# Nanobody substitutions against coatomer subunit epsilon

The target is coatomer subunit epsilon from Eumetazoa, possibly a single domain of it: MAASGDVDELFEIRNSFYIGNYQLCINEAQKLHPSSRELAIEKDVYMYRAYTAQGKHRVVLDEVSSSSPSEVQPVRMLADYQQNPSKRDSILKLIEKKLNSSASQRL

The starting binder is a 116-residue nanobody (VHH): QVQLQESGGGLVQPGGSLRLSCAASGDISSIIRMGWYRQSPGKQRELVATITRSGEKIHVYSVKGRFTISRENAKNAWYLQMNSLKPEDTGVYYCHAKLRDVGYSWGQGTQVTVSS

The two are predicted to dock like this:
Amino acid sequence: MAASGDVDELFEIRNSFYIGNYQLCINEAQKLHPSSRELAIEKDVYMYRAYTAQGKHRVVLDEVSSSSPSEVQPVRMLADYQQNPSKRDSILKLIEKKLNSSASQRL
Amino acid sequence: QVQLQESGGGLVQPGGSLRLSCAASGDISSIIRMGWYRQSPGKQRELVATITRSGEKIHVYSVKGRFTISRENAKNAWYLQMNSLKPEDTGVYYCHAKLRDVGYSWGQGTQVTVSS
Repeated sequence: MAASGDVDELFEIRNSFYIGNYQLCINEAQKLHPSSRELAIEKDVYMYRAYTAQGKHRVVLDEVSSSSPSEVQPVRMLADYQQNPSKRDSILKLIEKKLNSSASQRL
Repeated sequence: QVQLQESGGGLVQPGGSLRLSCAASGDISSIIRMGWYRQSPGKQRELVATITRSGEKIHVYSVKGRFTISRENAKNAWYLQMNSLKPEDTGVYYCHAKLRDVGYSWGQGTQVTVSS
């Protein structure tokens, strides 16, 4: 939430993101022209997190480069990680081995 | 900085077609999303369609199936193909660029009039 006396320009974007309405988050982010560079960067972080949550990793990977603000770089790393099946498969196999399920040997 | 120039507007009968063009100059590599917006008399400017750098397209419901946004990389140009035009599509159409470093650029607009 913005400091006392400030308008929270990102309220709709934050709210839609955290309730899981990722498409609304993206649509609102496309409409907004924030009043500061810092707010514009934060808006983009939410937008790319929402694209990542929708599985649209290529949007993030294509739009974020090493010249993009440092704040969006972790989101790019997450999108890259989620798109790489070998990394995900290794983690899932470890989790599966730790779960001594009576019914399941693998998923 | 990025400059946008629209063209292709005009007068057309209902059911007709127009193709709007948007030519970009300046720091083209900074453009991460292009969009078309329109403004009807007495109304606020509204989104029509967007295309991301990766090629993902979004069209608003009222134009889905009739309008198509596209890009021609070799010419740094974006297009809005408008088919099956209706009188309610009348308005000034603006090209809009979202820039990687949190900036925006707007074109000057091009008039589209759909009248019987």

The site spans helical target residues, including Q30, D44, Y48, Y51 and E63, and loop residues H33, S65 and S67 to P69. Numbering is sequential along each chain, with no antibody scheme applied. Every structure and binding effect here is computed, not measured.

Each candidate carries substitutions in the binder and is compared with the baseline, the best design so far. The first baseline is the starting nanobody, which has no reliably modelled pose.

## The three binding loops

What does R33P+H96W do? R33 lies in CDR1 and H96 in CDR3, and neither has contacts that can be assigned.

Prediction: The candidate scores below the baseline and is dropped. Its pose is also uncertain, so neither the rigid proline nor the bulky tryptophan can be singled out.

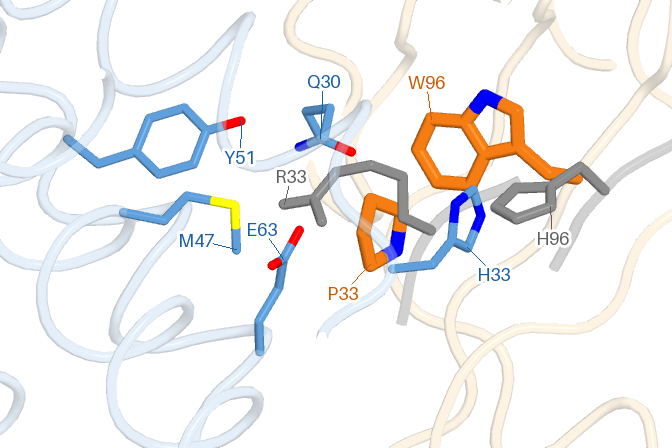
R33P+H96W near target Q30, H33, Y51 and E63, with old side chains in gray, new ones in orange and target residues in blue. Each close-up shows one of several predicted models, with close polar atoms joined by dashes; only those that persist from model to model count as bonds in the text.

How does S54Y+D101Y fare? It replaces small polar residues in CDR2 and CDR3, both without known partners, with aromatic rings.

Prediction: Computed binding goes down, and the baseline stays. No dependable pose emerges to show why.

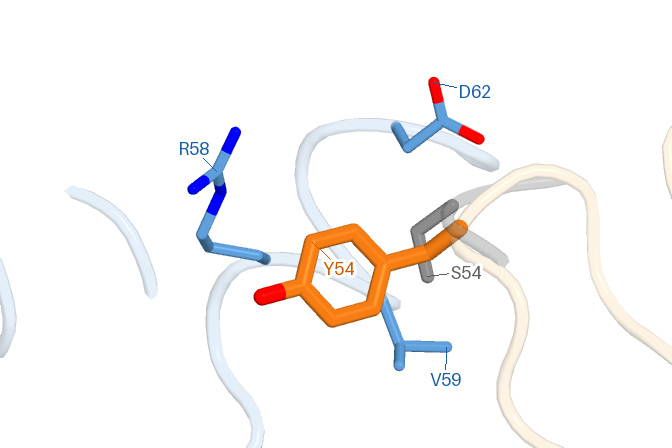
S54Y near target R58, V59 and D62.

What about D101Y alone, on the same unplaced CDR3?

Prediction: The candidate scores about level with the baseline, still lacks a settled pose, and is not kept. This suggests that the previous loss comes from S54Y, alone or through the pairing.

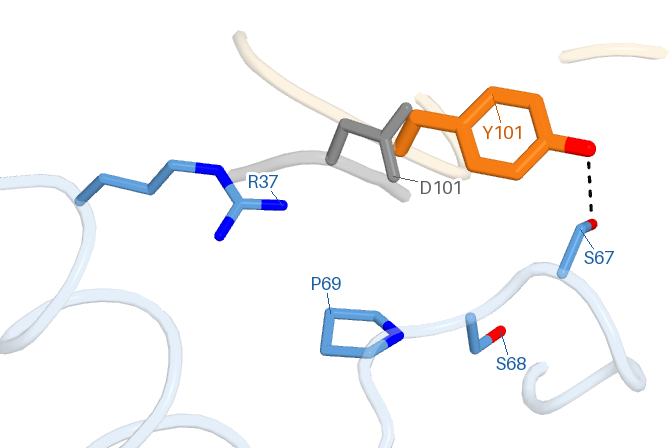
D101Y near target R37, S67, S68 and P69.

What follows from E56D? It shortens an acidic CDR2 side chain, as yet without an assigned partner, by one carbon.

Prediction: The modelled interaction gets stronger, and E56D enters the baseline. The nanobody now has a credible pose, with D56 just grazing target K56. Opposite charges may help, but so light a contact does not explain the gain.

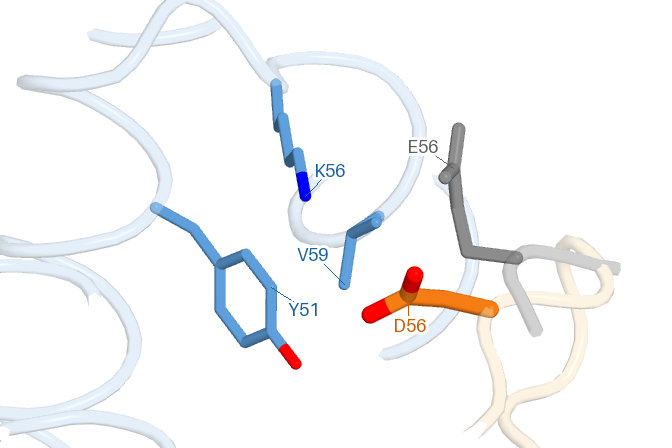
E56D near target Y51, K56 and V59.

## The helical face around target Y51 and E63

How does R33K+I58H compare? Binder R33 hydrogen-bonds to target Q30 and Y51, lies against M47, Y51 and E63, and forms a salt bridge with E63. Binder I58, in CDR2, rests on Q30.

Prediction: This is a far poorer predicted binder, and it is discarded. The pose becomes uncertain again. Lysine keeps the charge but lacks arginine's flat, branched set of hydrogen-bond donors, which may matter here, although I58H could share the blame.

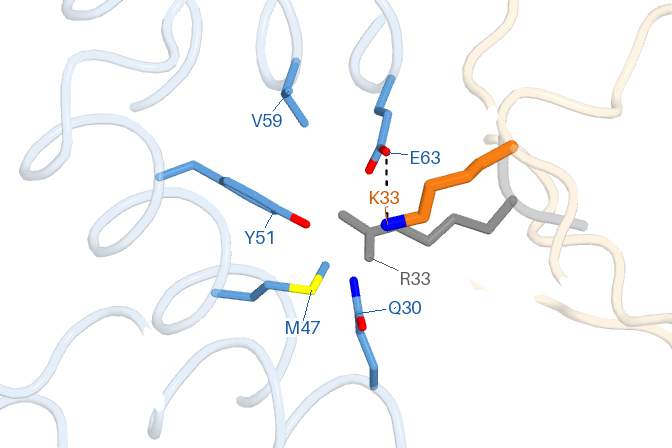
R33K near target Q30, M47, Y51 and E63.

What happens with R33Y by itself? An aromatic ring replaces the arginine that links target Q30, Y51 and E63.

Prediction: The substitution is computed to be unfavorable, so R33 stays. The model can no longer place the nanobody reliably. Tyrosine can pack and hydrogen-bond but cannot form a salt bridge, so this spot probably needs arginine's combination of charge, reach and donors.

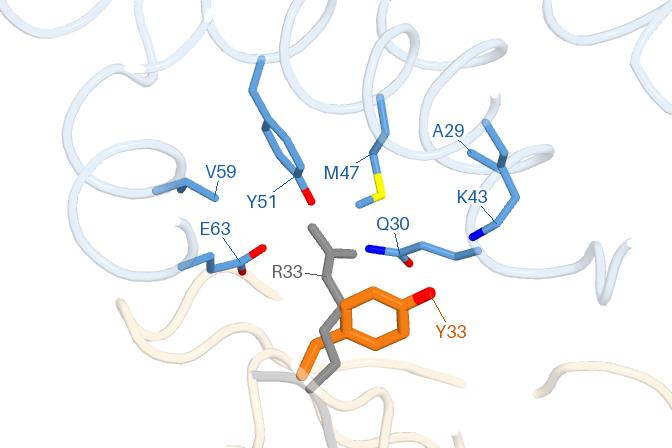
R33Y near target Q30, M47, Y51 and E63.

## Contacts from CDR3 and CDR2

What is the effect of V102L? In CDR3, V102 sits against target R37, A40 and I41.

Prediction: Computed binding goes up, and V102L joins E56D in the baseline. L102 itself packs only against R37. Elsewhere, binder L47 settles onto target Q30 and binder D56 onto K56, while hydrogen bonds from binder R53, H96 and R100 disappear. The longer side chain may reseat the nanobody, but these mixed changes give no clear reason for the gain.

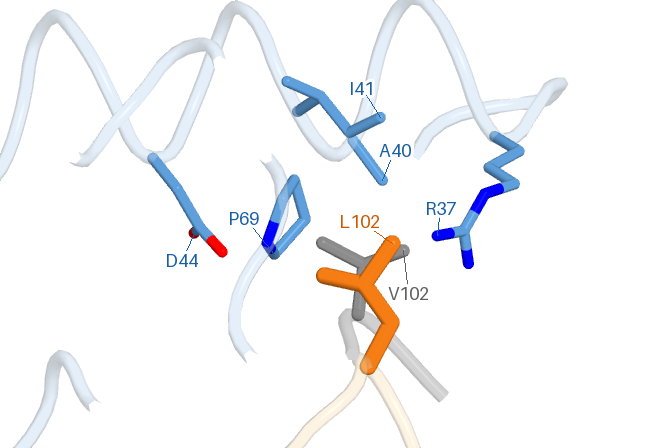
V102L near target R37, A40, I41, D44 and P69.

Where does T52I+R53S lead? In CDR2, T52 leans on target V59 and R53 on target D62.

Prediction: The candidate is a better predicted binder, and both substitutions are carried forward. I52 only brushes Q30, Y51 and E63, whereas S53 nestles against E63 and hydrogen-bonds to it through both backbone and side chain. Binder Y37 gains a hydrogen bond to the backbone of target Q30, the backbone of binder R100 bonds to S68, and L102 reaches D44. Binder S54 leaves target R58, and D56 loses its packing and salt bridge with K56. A small serine may let CDR2 approach E63 more closely, though neither substitution is tested alone.

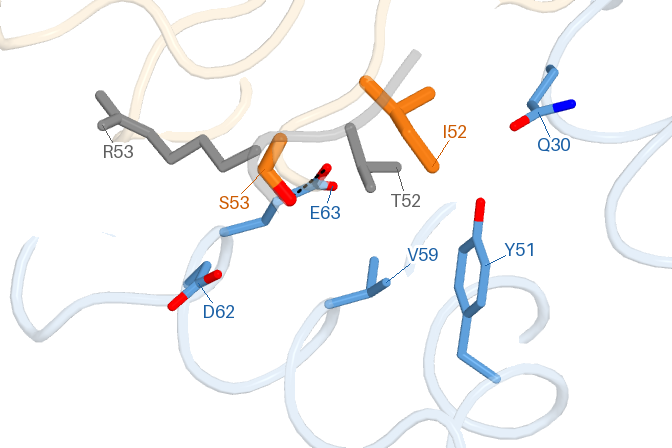
T52I+R53S near target Q30, Y51, V59, D62 and E63.

How does I52H+L102H change things? I52 lightly touches target Q30, Y51 and E63, while L102 now fits among target D44, Y48, S68, P69 and V72.

Prediction: The modelled interaction gets much weaker, and the baseline stands. No trustworthy pose remains. Polar rings may be a poor match for places that hold aliphatic side chains, but the two effects cannot be separated.

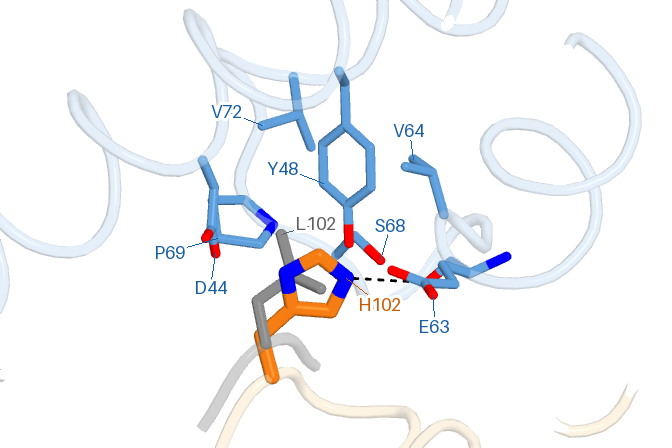
L102H near target D44, Y48, S68, P69 and V72.

## CDR1 beside target E63

What does I32P do? Binder I32 packs against target E63, right next to binder R33.

Prediction: The candidate scores far below the baseline and is set aside. P32 still lies on E63, R33 adds packing against Y51, and L102 loses S68. These small shifts do not account for the drop. Proline restricts the backbone and removes its amide hydrogen, which may strain CDR1.

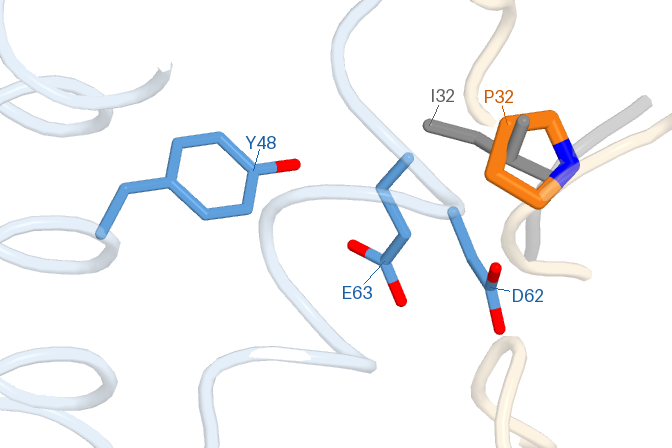
I32P near target Y48, D62 and E63.

## CDR3 and the target's serine-rich loop

How does D101I fare? Binder D101 makes only glancing contact with target S67, S68 and P69.

Prediction: Computed binding is essentially unchanged, and D101 stays. The backbone of I101 hydrogen-bonds to target R37. Binder H96 bonds to target H33, R100 bonds to the backbone of E63, and R33 packs on Y51, while L102 slips off S68. The negative charge at 101 appears dispensable, and the added contacts bring no net gain.

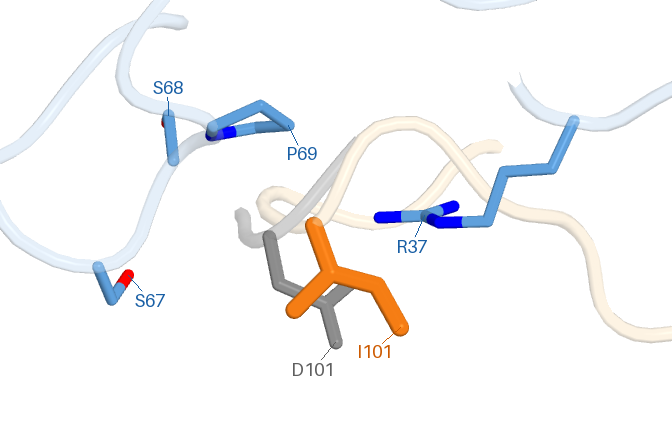
D101I near target R37, S67, S68 and P69.

And D101G, which removes the side chain that skims target S67 to P69?

Prediction: It is computed to be strongly unfavorable and is not adopted. G101 barely reaches S67 and S68. Binder R100 loses its backbone hydrogen bond to S68, and L102 gives up Y48 and S68 while picking up I41. R33 gains packing on Y51. Since isoleucine is tolerated, the likely cause is glycine's flexibility, which could loosen the loop that positions L102.

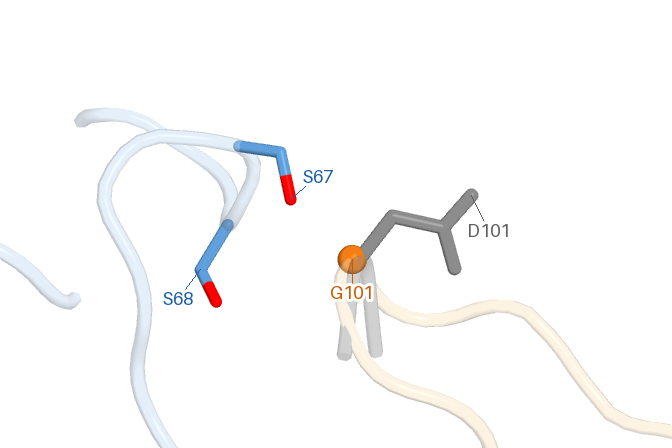
D101G near target S67 and S68.

What comes of R100Q+D101Y? Binder R100 hydrogen-bonds to target S68 through its backbone, and D101 lies at the edge of the same target loop.

Prediction: Computed binding goes down sharply, leaving the baseline in place. Q100 keeps the backbone bond, Y101 packs on S67, and L102 loses S68. That last loss also occurs with the harmless D101I, so the contacts do not explain the result.

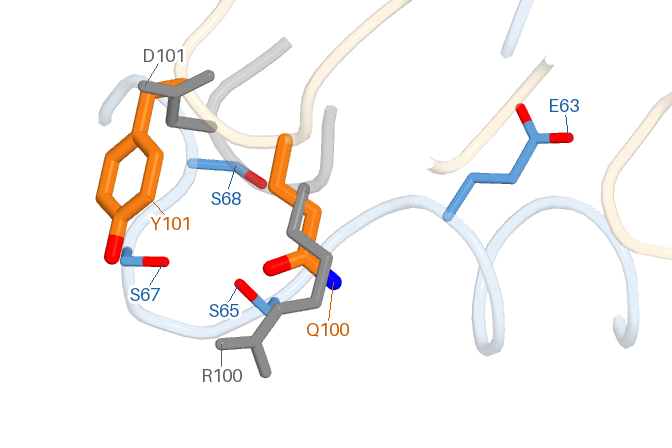
R100Q+D101Y near target E63, S65, S67 and S68.

What does D101Y do alone in this baseline, where D101 brushes target S67, S68 and P69?

Prediction: The candidate is a much poorer predicted binder and is dropped. Y101 hardly touches S67, and L102 pulls away from Y48, S68 and V72. New contacts from binder T50 to target Q30 and from R33 to Y51 do not compensate. The bulky ring may displace CDR3, a cost that would not show in the unplaced starting nanobody. D101Y could thus account for the previous drop, leaving the effect of R100Q unknown.

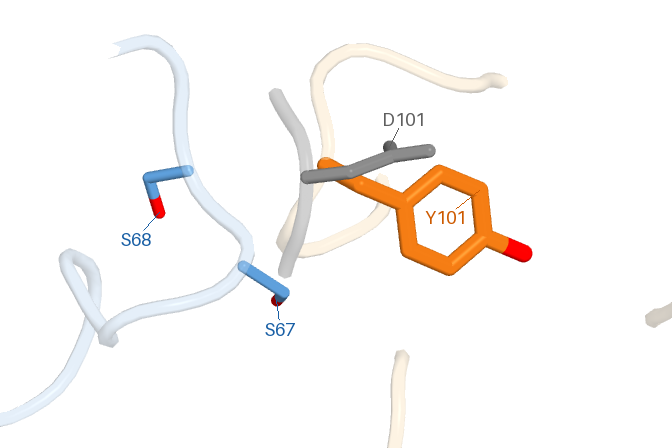
D101Y near target S67 and S68.

How does L102G compare? It removes the leucine side chain from among target D44, Y48, S68, P69 and V72.

Prediction: The modelled interaction gets weaker, so L102 is retained. G102 keeps only a faint contact with P69. The leucine probably contributes by covering the nonpolar surfaces of Y48, P69 and V72.

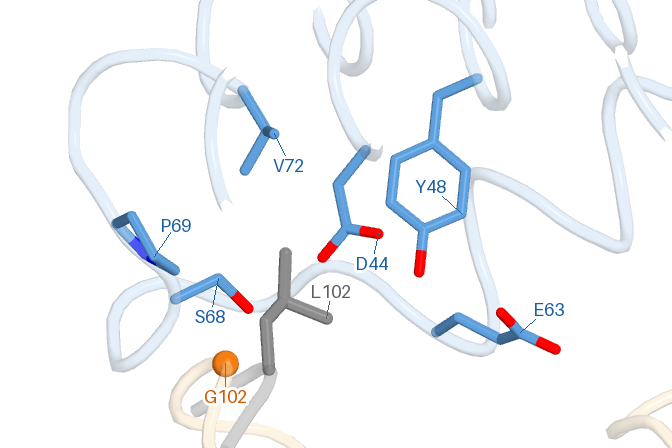
L102G near target D44, Y48, S68, P69 and V72.

What about I52V+L102N? It trims I52, which grazes target Q30, Y51 and E63, and puts an amide in place of the leucine packed by Y48, P69 and V72.

Prediction: This candidate scores well below the baseline, a large loss, and is rejected. V52 keeps the same light contacts, while N102 only skims R37, A40, I41, D44 and P69. Asparagine is close to leucine in size, so its polarity is the likelier problem, although I52V may contribute.

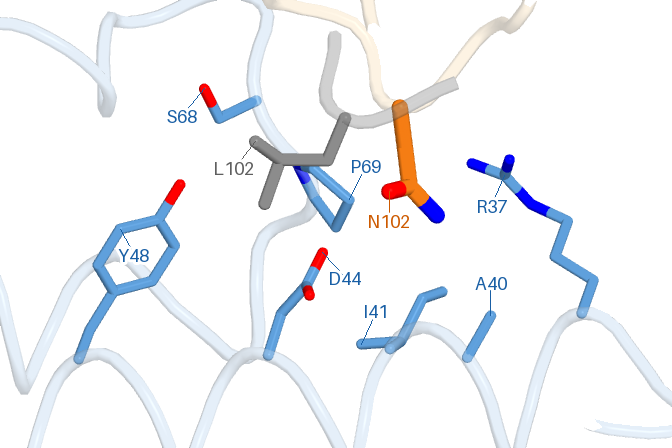
L102N near target R37, D44, Y48, S68 and P69.

## The polar contacts to target E63

What is the result of R33M+S53Y? Binder R33 forms a salt bridge with target E63, hydrogen-bonds to Q30 and Y51, and packs on M47 and E63. Binder S53 packs against E63 and hydrogen-bonds to it.

Prediction: Computed binding falls steeply, and neither substitution is kept. The pose is no longer dependable. Methionine cannot reproduce arginine's polar bonds, and tyrosine may be too large for serine's place, so either or both could be responsible.

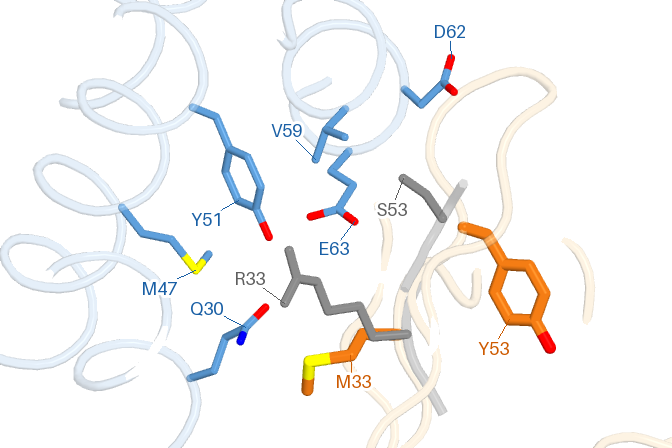
R33M+S53Y laid onto the baseline's pose, near target Q30, M47, Y51 and E63.

## What this target wants from a binder

The best design carries T52I+R53S+E56D+V102L. It is a far better predicted binder than the start and has a confidently modelled interface.

Its sequence is: QVQLQESGGGLVQPGGSLRLSCAASGDISSIIRMGWYRQSPGKQRELVATIISSGDKIHVYSVKGRFTISRENAKNAWYLQMNSLKPEDTGVYYCHAKLRDLGYSWGQGTQVTVSS

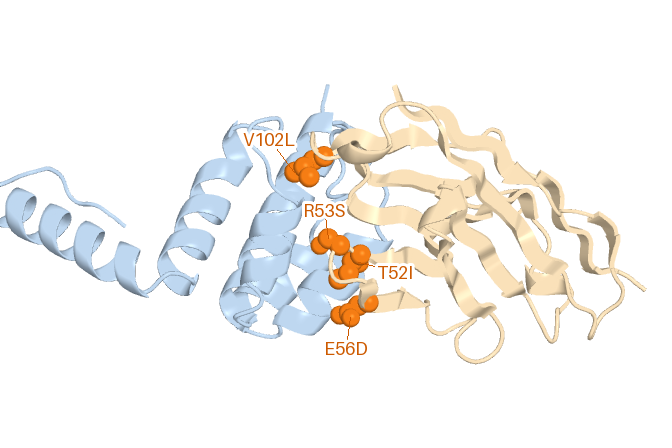
The final complex, with the target in pale blue, the binder in pale orange and side chains that differ from the start as orange spheres.

The predictions favor a polar network around target E63. Arginine at binder position 33 pairs with that acid and bonds to Q30 and Y51, with I32 packed alongside. A small hydroxyl side chain at 53 adds hydrogen bonds to E63, though its benefit is seen only together with I52. Aspartate at 56 is favored over glutamate for reasons the contacts leave open.

In CDR3, the predictions favor a nonpolar leucine at 102, set against target D44, Y48, P69 and V72. Position 101 accepts aspartate or isoleucine, and the backbone of R100 holds target S68.

Other modelled contacts are never tested by substitution. Binder K98 forms a salt bridge with target D44 despite the nearby like charge of K43, and binder Y104 hydrogen-bonds to K43. From the framework, Y37 bonds to the backbone of target Q30, L47 packs on Q30 and K31, and W106 rests on H33.

The predictions argue against replacing R33, against proline at 32, against glycine or tyrosine at 101, and against glycine at 102. Polar residues at 102 also look unfavorable, though they appear only in paired substitutions.